# Designing a minibinder for the AbiEii toxin

The target is the bacterial nucleotidyl transferase AbiEii toxin, from a type IV toxin-antitoxin system.

Target sequence: MSYQYEQFDTALRLLNGRLAIDDAPNFNLVVCGGTALVATGLVMRATRDVDIVALADDDGDLIDPAPLPNALERAALEVAEDLGLPEDWLNNGPSSGEGGLFRLGLPDGFAERLSWKRFGEKLTVAFISRIDQVHFKLYAAVDQFGSYHATDLQALDPTDEELLRAVAWSRRHDPSTGYLESVKMFFREFGYERLVERI

Starting minibinder: GPRLDPAIVRRLERLVRRFIRTDGEEVDLEEVEAVLQELKAQAPEEDRELYREAIDIVRELRRGPTPETTRRARRDLRAVPEVAKRASQ

Predicted complex (target, then binder):
Amino acid sequence: MSYQYEQFDTALRLLNGRLAIDDAPNFNLVVCGGTALVATGLVMRATRDVDIVALADDDGDLIDPAPLPNALERAALEVAEDLGLPEDWLNNGPSSGEGGLFRLGLPDGFAERLSWKRFGEKLTVAFISRIDQVHFKLYAAVDQFGSYHATDLQALDPTDEELLRAVAWSRRHDPSTGYLESVKMFFREFGYERLVERI
Amino acid sequence: GPRLDPAIVRRLERLVRRFIRTDGEEVDLEEVEAVLQELKAQAPEEDRELYREAIDIVRELRRGPTPETTRRARRDLRAVPEVAKRASQ
Repeated sequence: MSYQYEQFDTALRLLNGRLAIDDAPNFNLVVCGGTALVATGLVMRATRDVDIVALADDDGDLIDPAPLPNALERAALEVAEDLGLPEDWLNNGPSSGEGGLFRLGLPDGFAERLSWKRFGEKLTVAFISRIDQVHFKLYAAVDQFGSYHATDLQALDPTDEELLRAVAWSRRHDPSTGYLESVKMFFREFGYERLVERI
Repeated sequence: GPRLDPAIVRRLERLVRRFIRTDGEEVDLEEVEAVLQELKAQAPEEDRELYREAIDIVRELRRGPTPETTRRARRDLRAVPEVAKRASQ
């Protein structure tokens, strides 16, 4: 495991300990973003932000993470204080609000592709797969043109078929002609012009 | 074939750039709609749906913006000047 892996591993193990002290329920977190990329070995960078796209029950059924359970939020704040992290280091930003990923609908087969890791008695975390990161990074890169999401998407080294599947998924949630043209504009600018004719 | 007036396309580019930069706060939405209507009237048939959609979202914003409609408008309007530029060449 890389040095960066140990940094968020420490925060999550401390979170488990705080949940145990508080006699909190067990939590299963589904995590995306930079932490999922580091945890699955796809990028090498320091990160301690944990971006929750879903919660899960003990059967693996996904649950809307908005709002986060109070016990989880309280424990996360104590970890933040102890480690000098921002108060929102553990957040549901990817799925908060009306345009959140959970309510938009997750890609087909999402739950089956998760990589689960136990951090103790109270905390288990699933990291989303590379293929699902491609979906989320494509959508984010088109939404936030010129942002770091395009660099992250390129680092995932997606195949043409993976990109086309991600476009199809995103178009189910935004079927407008304007969105389609924005995807084409992204493809032309970021080295995927060969795909413009296929969408 | 029909070509769009480059001056009107440049005006759209300015308006959309300002819309995106300010989340619609510092742009005249009535002017945006009027420019889109003028472009739609001259546009190739294959592009008319794009302009219709853009006009519809701008009208929705004029009636009362929400964070979601503003985000959708920003996303959907971004490509419109590029489509217009291709049709003006």

All structures and binding effects here are computed predictions, not laboratory measurements.

## The faces of binder helices 3 and 4

What happens with E68->Q + R74->N + R75->Y, all in binder helix 4? Computed binding goes down sharply, and the model cannot place the binder reliably. Originally, E68 only grazes the target's E98, and R74 has no lasting contact. R75, however, forms salt bridges with target D143 and D174, rests against Y179 and makes a backbone hydrogen bond to S182. Tyrosine has no positive charge to offer those aspartates, a plausible cause, though these swaps are not separated here.

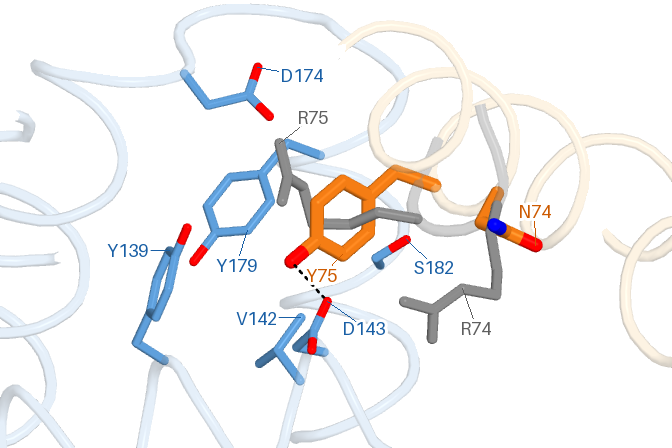
R75->Y and R74->N near target D143, D174, Y179 and S182, with old side chains in gray, new ones in orange and target residues in blue. In every panel, a dashed line is a polar contact in that particular model; only those that persist from model to model count as bonds in the text.

Does E49->Q in helix 3 make a difference? Predicted binding is essentially unchanged, so the starting design remains the baseline. Glutamine keeps the size of glutamate while dropping its charge, and either one just brushes the target's T177.

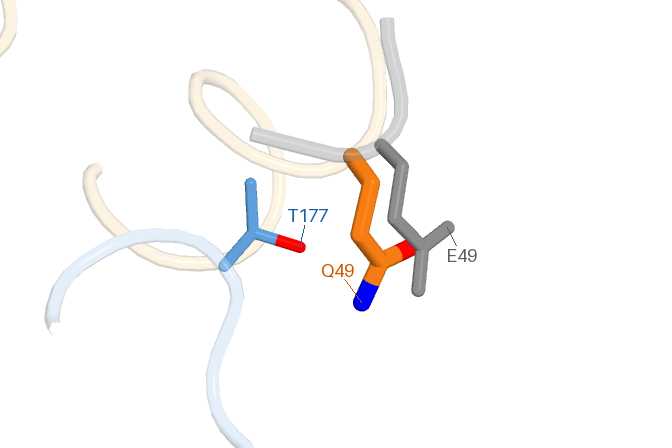
E49->Q beside target T177.

How does L50->F + R74->I + R78->Y fare? It brings a large predicted loss, with no dependable binding pose. In the baseline, L50 of helix 3 sits against target T177, R78 of helix 4 lies along target F145 and M185, and R74 has no steady partner. Rigid rings may fit poorly where leucine and a flexible arginine sat, but no single swap can be blamed.

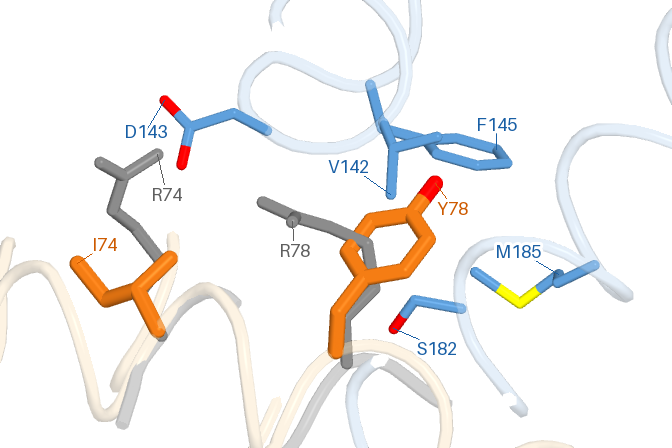
R78->Y and R74->I, laid onto the baseline pose, near target D143, F145 and M185.

What about L50->P alone? The modelled interface deteriorates, and the binder's placement becomes uncertain. Proline lacks the reach that lets leucine cover target T177, and it cannot donate the backbone hydrogen bond a helix relies on. Either effect could account for the loss.

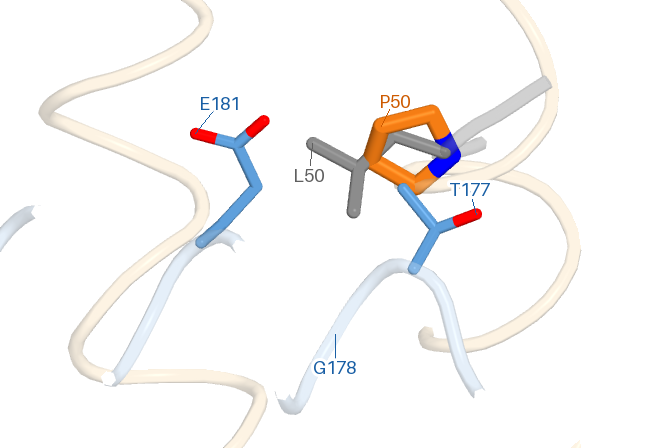
L50->P near target T177, G178 and E181.

Where does L50->E + R78->I lead? This design is far less likely to bind, by the model, which finds no convincing pose. Glutamate puts a charge where leucine met target T177, in an already acidic neighbourhood. Isoleucine is hydrophobic, but may be too short to follow arginine along target F145 and M185. Their separate effects are unknown.

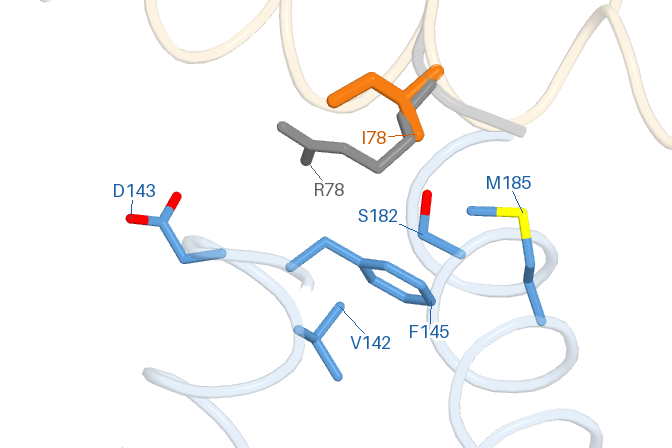
R78->I, laid onto the baseline pose, near target F145 and M185.

## The rim and centre of the interface

What does E82->Y do, late in helix 4? The modelled interface improves, and this design becomes the baseline. The glutamate scarcely reached the target's M185, whereas tyrosine settles against both M185 and E189 and hydrogen bonds to E189. Elsewhere, binder E68 comes into closer contact with target E98.

Tyrosine appears to suit this mixed patch: its ring can cover a methionine while its hydroxyl engages a carboxylate. The swap also removes a negative charge from an acidic area.

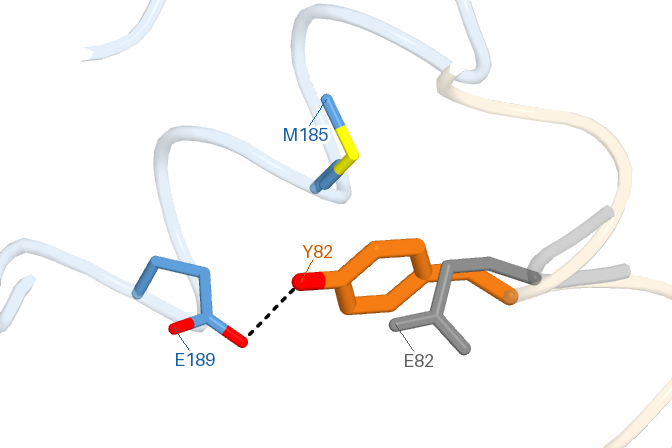
E82->Y beside target M185 and E189.

Next, how does I8->T + V16->A + E49->Q compare? It is expected to reduce affinity. Q49 now leans on target T177 and binder R75 gains contact with target G178, but binder E68, R71 and D76 lose their packing against target E98, D143 and G178, respectively. Positions 8 and 16, in helix 1, have no steady target contact before or after. Making them less hydrophobic may loosen the binder's own fold, though that is only an inference.

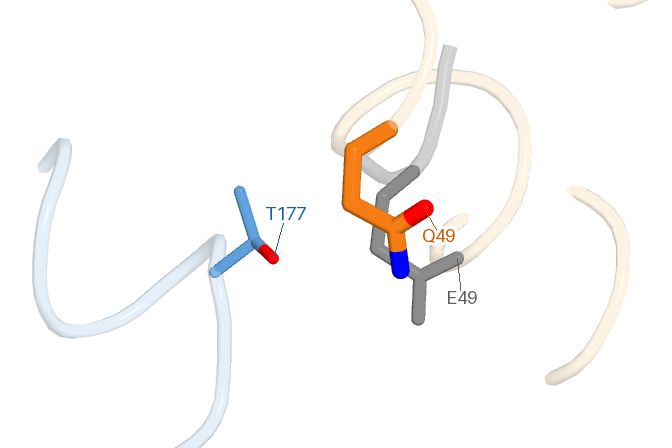
E49->Q next to target T177.

What comes of L50->R + E53->H + R78->I? Computed binding falls steeply, and no reliable pose emerges. In the baseline, L50 touches target T177 and E181, and R78 covers target F145 and M185. E53, in helix 3, nestles against target S176 and T177, hydrogen bonding to T177 and to the backbone of T177 and G178. A carboxylate is well suited to accepting such bonds, and histidine is unlikely to reproduce them. Still, any of these swaps could contribute.

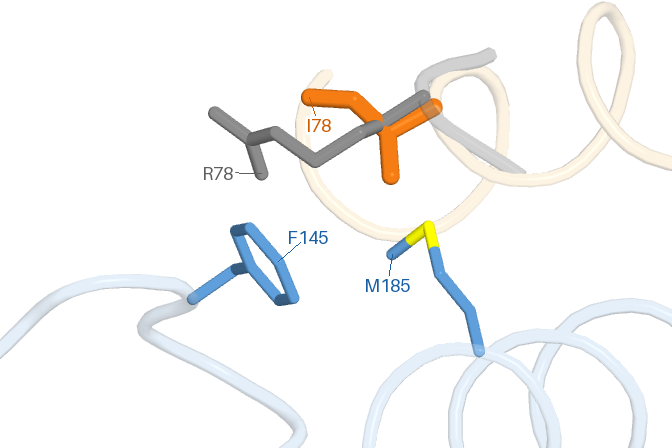
R78->I, laid onto the baseline pose, beside target F145 and M185.

And E68->D + D76->G + R86->M, spread along helix 4? The result is a predicted loss. D68 still presses against the like-charged target E98, G76 keeps only a trace of the aspartate's contact with target G178, and M86 gives up the arginine's salt bridge to target E181.

The binder's other arginines rearrange. R74 takes over from R71 in pairing with target D143, R78 hydrogen bonds to that residue's backbone, and R75 trades contact with target Y179 for a hydrogen bond to Y139. The new bonds evidently do not compensate, and glycine may also weaken the helix.

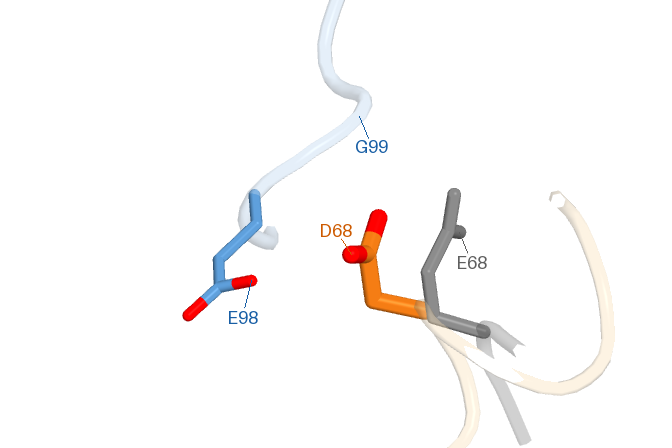
E68->D near target E98 and G99.

## The scaffold and the contact face

What is the effect of Q37->R + E60->A + R62->E, in helices 2 and 3? Computed binding goes up, and all three swaps join Y82 in the baseline. None of these positions holds a steady target contact in either design, so contacts do not explain the gain. Helix stability or charge distribution might.

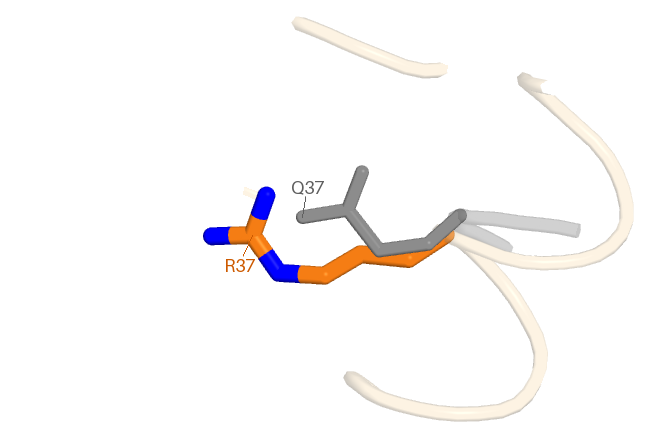
Q37->R, with no target residue close enough to draw.

How does the model respond to E53->Q + D76->Y + R78->W? It predicts a large loss and cannot settle on a pose. Glutamine removes the charge from E53's hydrogen bonds around target T177 and G178. Tyrosine adds bulk where D76 meets target G178, as does tryptophan where R78 meets target F145 and M185. Crowding and weaker hydrogen bonding are both plausible.

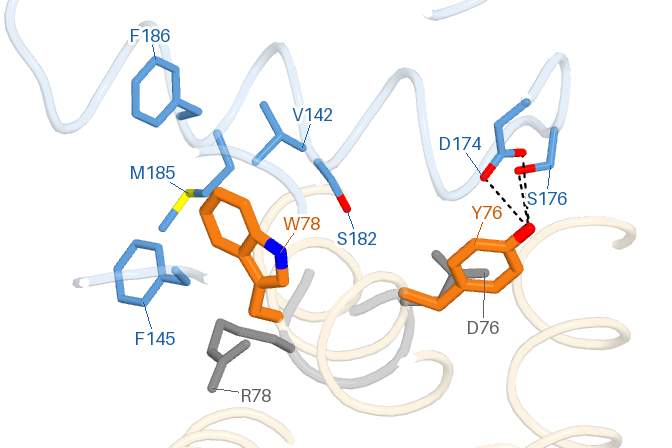
R78->W and D76->Y near target F145, D174, S176 and M185.

What does E49->Q alone do on this baseline? This time it is expected to reduce affinity. Position 49 still only skims target T177, while binder D76 loses its contact with target G178. Since the same swap was neutral earlier, its effect seems to depend on the surrounding sequence.

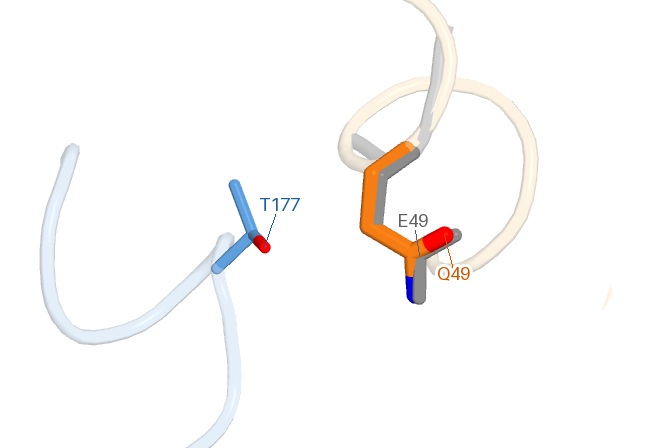
E49->Q alongside target T177.

Does G64->S, in the loop between helices 3 and 4, matter? The modelled interface deteriorates. Neither residue engages the target, though binder D76 again slips off target G178. Glycine allows backbone angles that are harder for serine, so the loop may be affected, but the contacts give no clear answer.

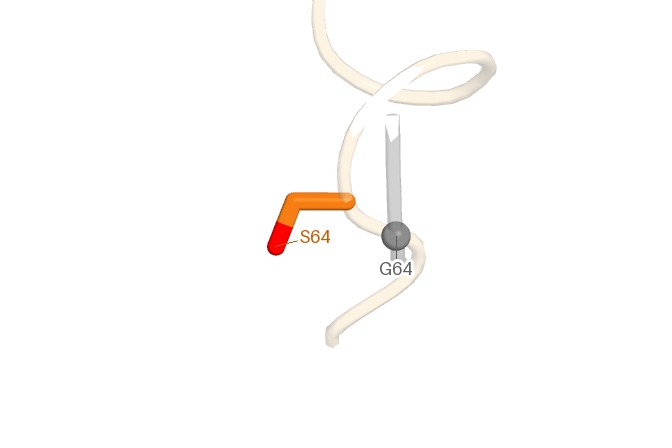
G64->S, with no target residue within drawing range.

What follows from K40->L in helix 2? The binder becomes much less likely to bind, by the model. Position 40 has no steady target contact as lysine or leucine, yet the interface shifts. Binder E49 moves against target T177 and R75 gains a salt bridge to target D143, while L50 and D76 lose contact with target E181 and G178. The effect looks indirect, and these small shifts do not explain its size.

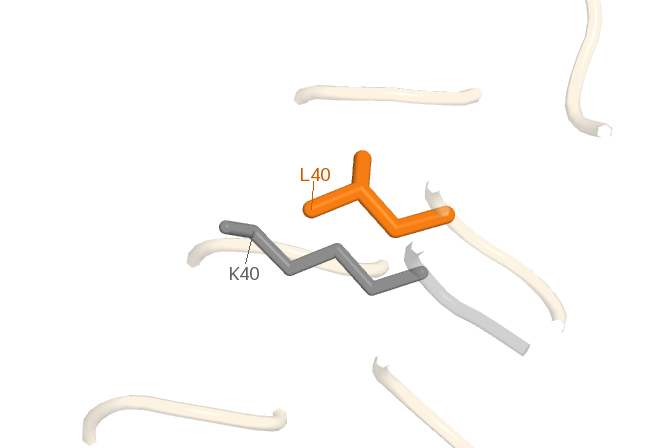
K40->L, with no target residue near enough to show.

## Helix 4 and the neighbouring structure

What does R75->Y do by itself? Computed binding drops sharply, leaving no trustworthy pose. The baseline arginine lies against target D143, Y179 and S182 and forms a salt bridge with D174. Here the swap is isolated, and it suggests that this acidic site needs a long, positively charged side chain that a neutral ring cannot replace.

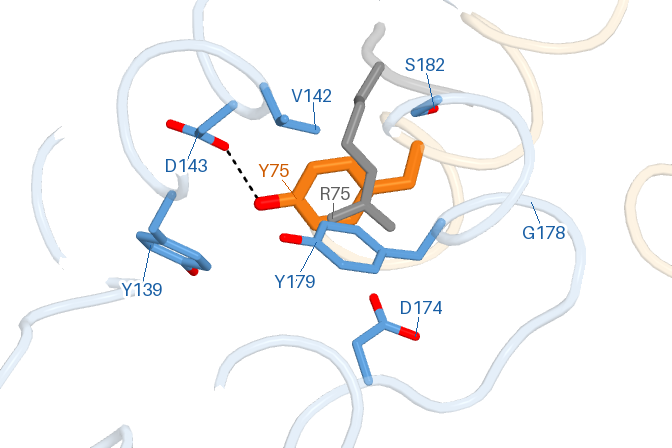
R75->Y among target D143, D174, Y179 and S182.

How do E49->Q + G64->S behave together? The predicted loss is large, greater than for either alone, and the pose becomes uncertain. In the baseline, E49 hardly reaches target T177 and G64 has no lasting contact, so direct interactions cannot account for it.

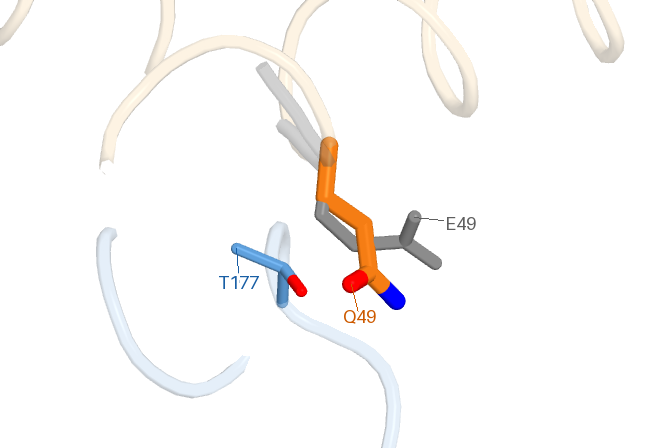
E49->Q close to target T177.

What about R17->E + G64->K, in helix 1 and the loop? Predicted binding holds about level, and the baseline stays. Neither position engages the target before or after. Binder D76 loses its contact with target G178 here too, so that contact seems dispensable. Glycine is also not strictly required at 64, at least alongside E17.

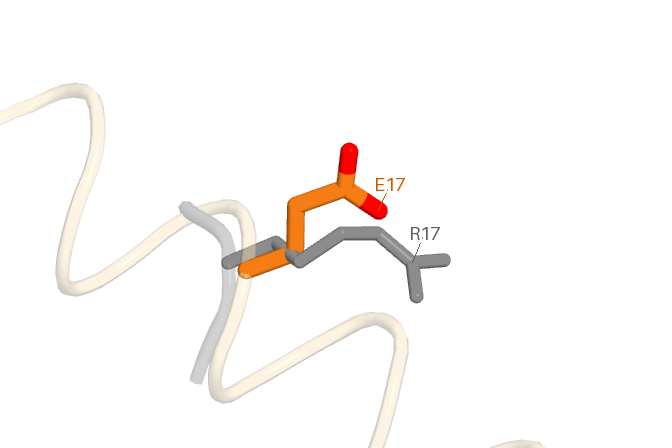
R17->E, with no target residue close enough to appear.

What happens with E49->Q + P81->N, in helices 3 and 4? The modelled interface improves greatly, and both swaps are kept. Q49 still only grazes target T177, and position 81 has no steady contact as either residue. Binder R86 now rests against target R188, while D76 leaves target G178.

Because E49->Q alone was a predicted loss on this baseline, the gain points to P81->N or to the combination. Removing a proline may let helix 4 form more regularly where it carries Y82, V83 and R86, although P81->N is never tried alone.

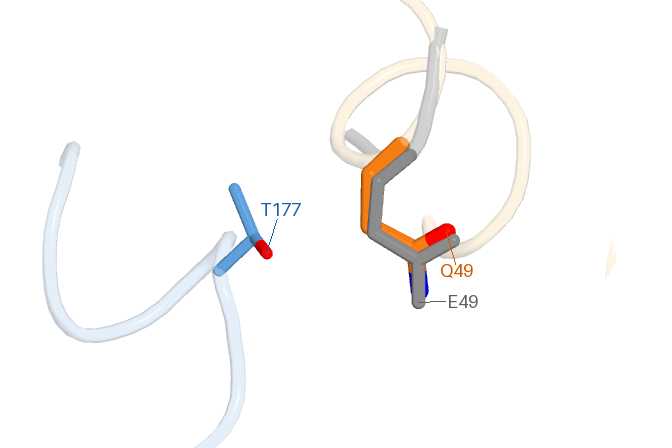
E49->Q near target T177.

## What this target wants from a binder

The best design carries Q37->R + E49->Q + E60->A + R62->E + P81->N + E82->Y. It has a confidently modelled interface and a large predicted gain over the start.

Final minibinder: GPRLDPAIVRRLERLVRRFIRTDGEEVDLEEVEAVLRELKAQAPEEDRQLYREAIDIVRALERGPTPETTRRARRDLRAVNYVAKRASQ

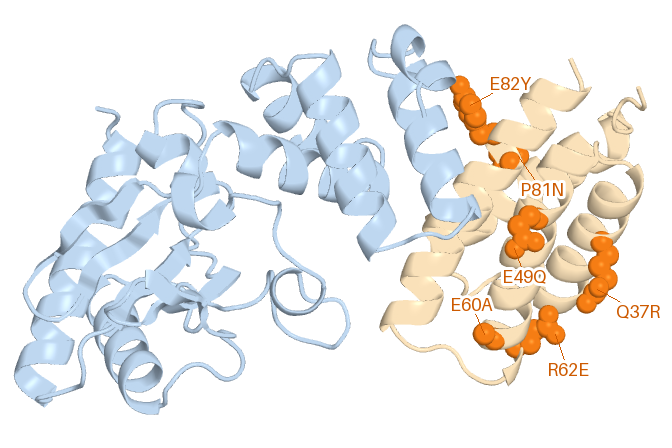
The final complex, with the target in pale blue, the binder in pale orange and side chains that differ from the start as orange spheres.

The predictions favor a binder that meets this acidic surface with arginines on helix 4: R71 for target D143, and R75 for target D174, Y179 and S182. They also favor tyrosine at binder position 82, which lies against target M185, R188 and E189 and hydrogen bonds to E189. Positions 75 and 82 have direct support from single swaps.

On helix 3, the model favors a hydrophobic leucine at 50 against target T177 and E181, and glutamate at 53 to accept hydrogen bonds from target T177 and G178. Back on helix 4, long, flexible R78 covers target F145 and M185, while compact A79 and V83 meet target E181. The evidence here is softer, since 53 and 78 change only alongside other swaps, and 79 and 83 never change.

The predictions argue against tyrosine at binder position 75, proline at 50, leucine at 40 and serine at 64, and they favor Q49 only when paired with N81. Positions away from the target deserve care too, because they can move computed binding as much as those that touch it.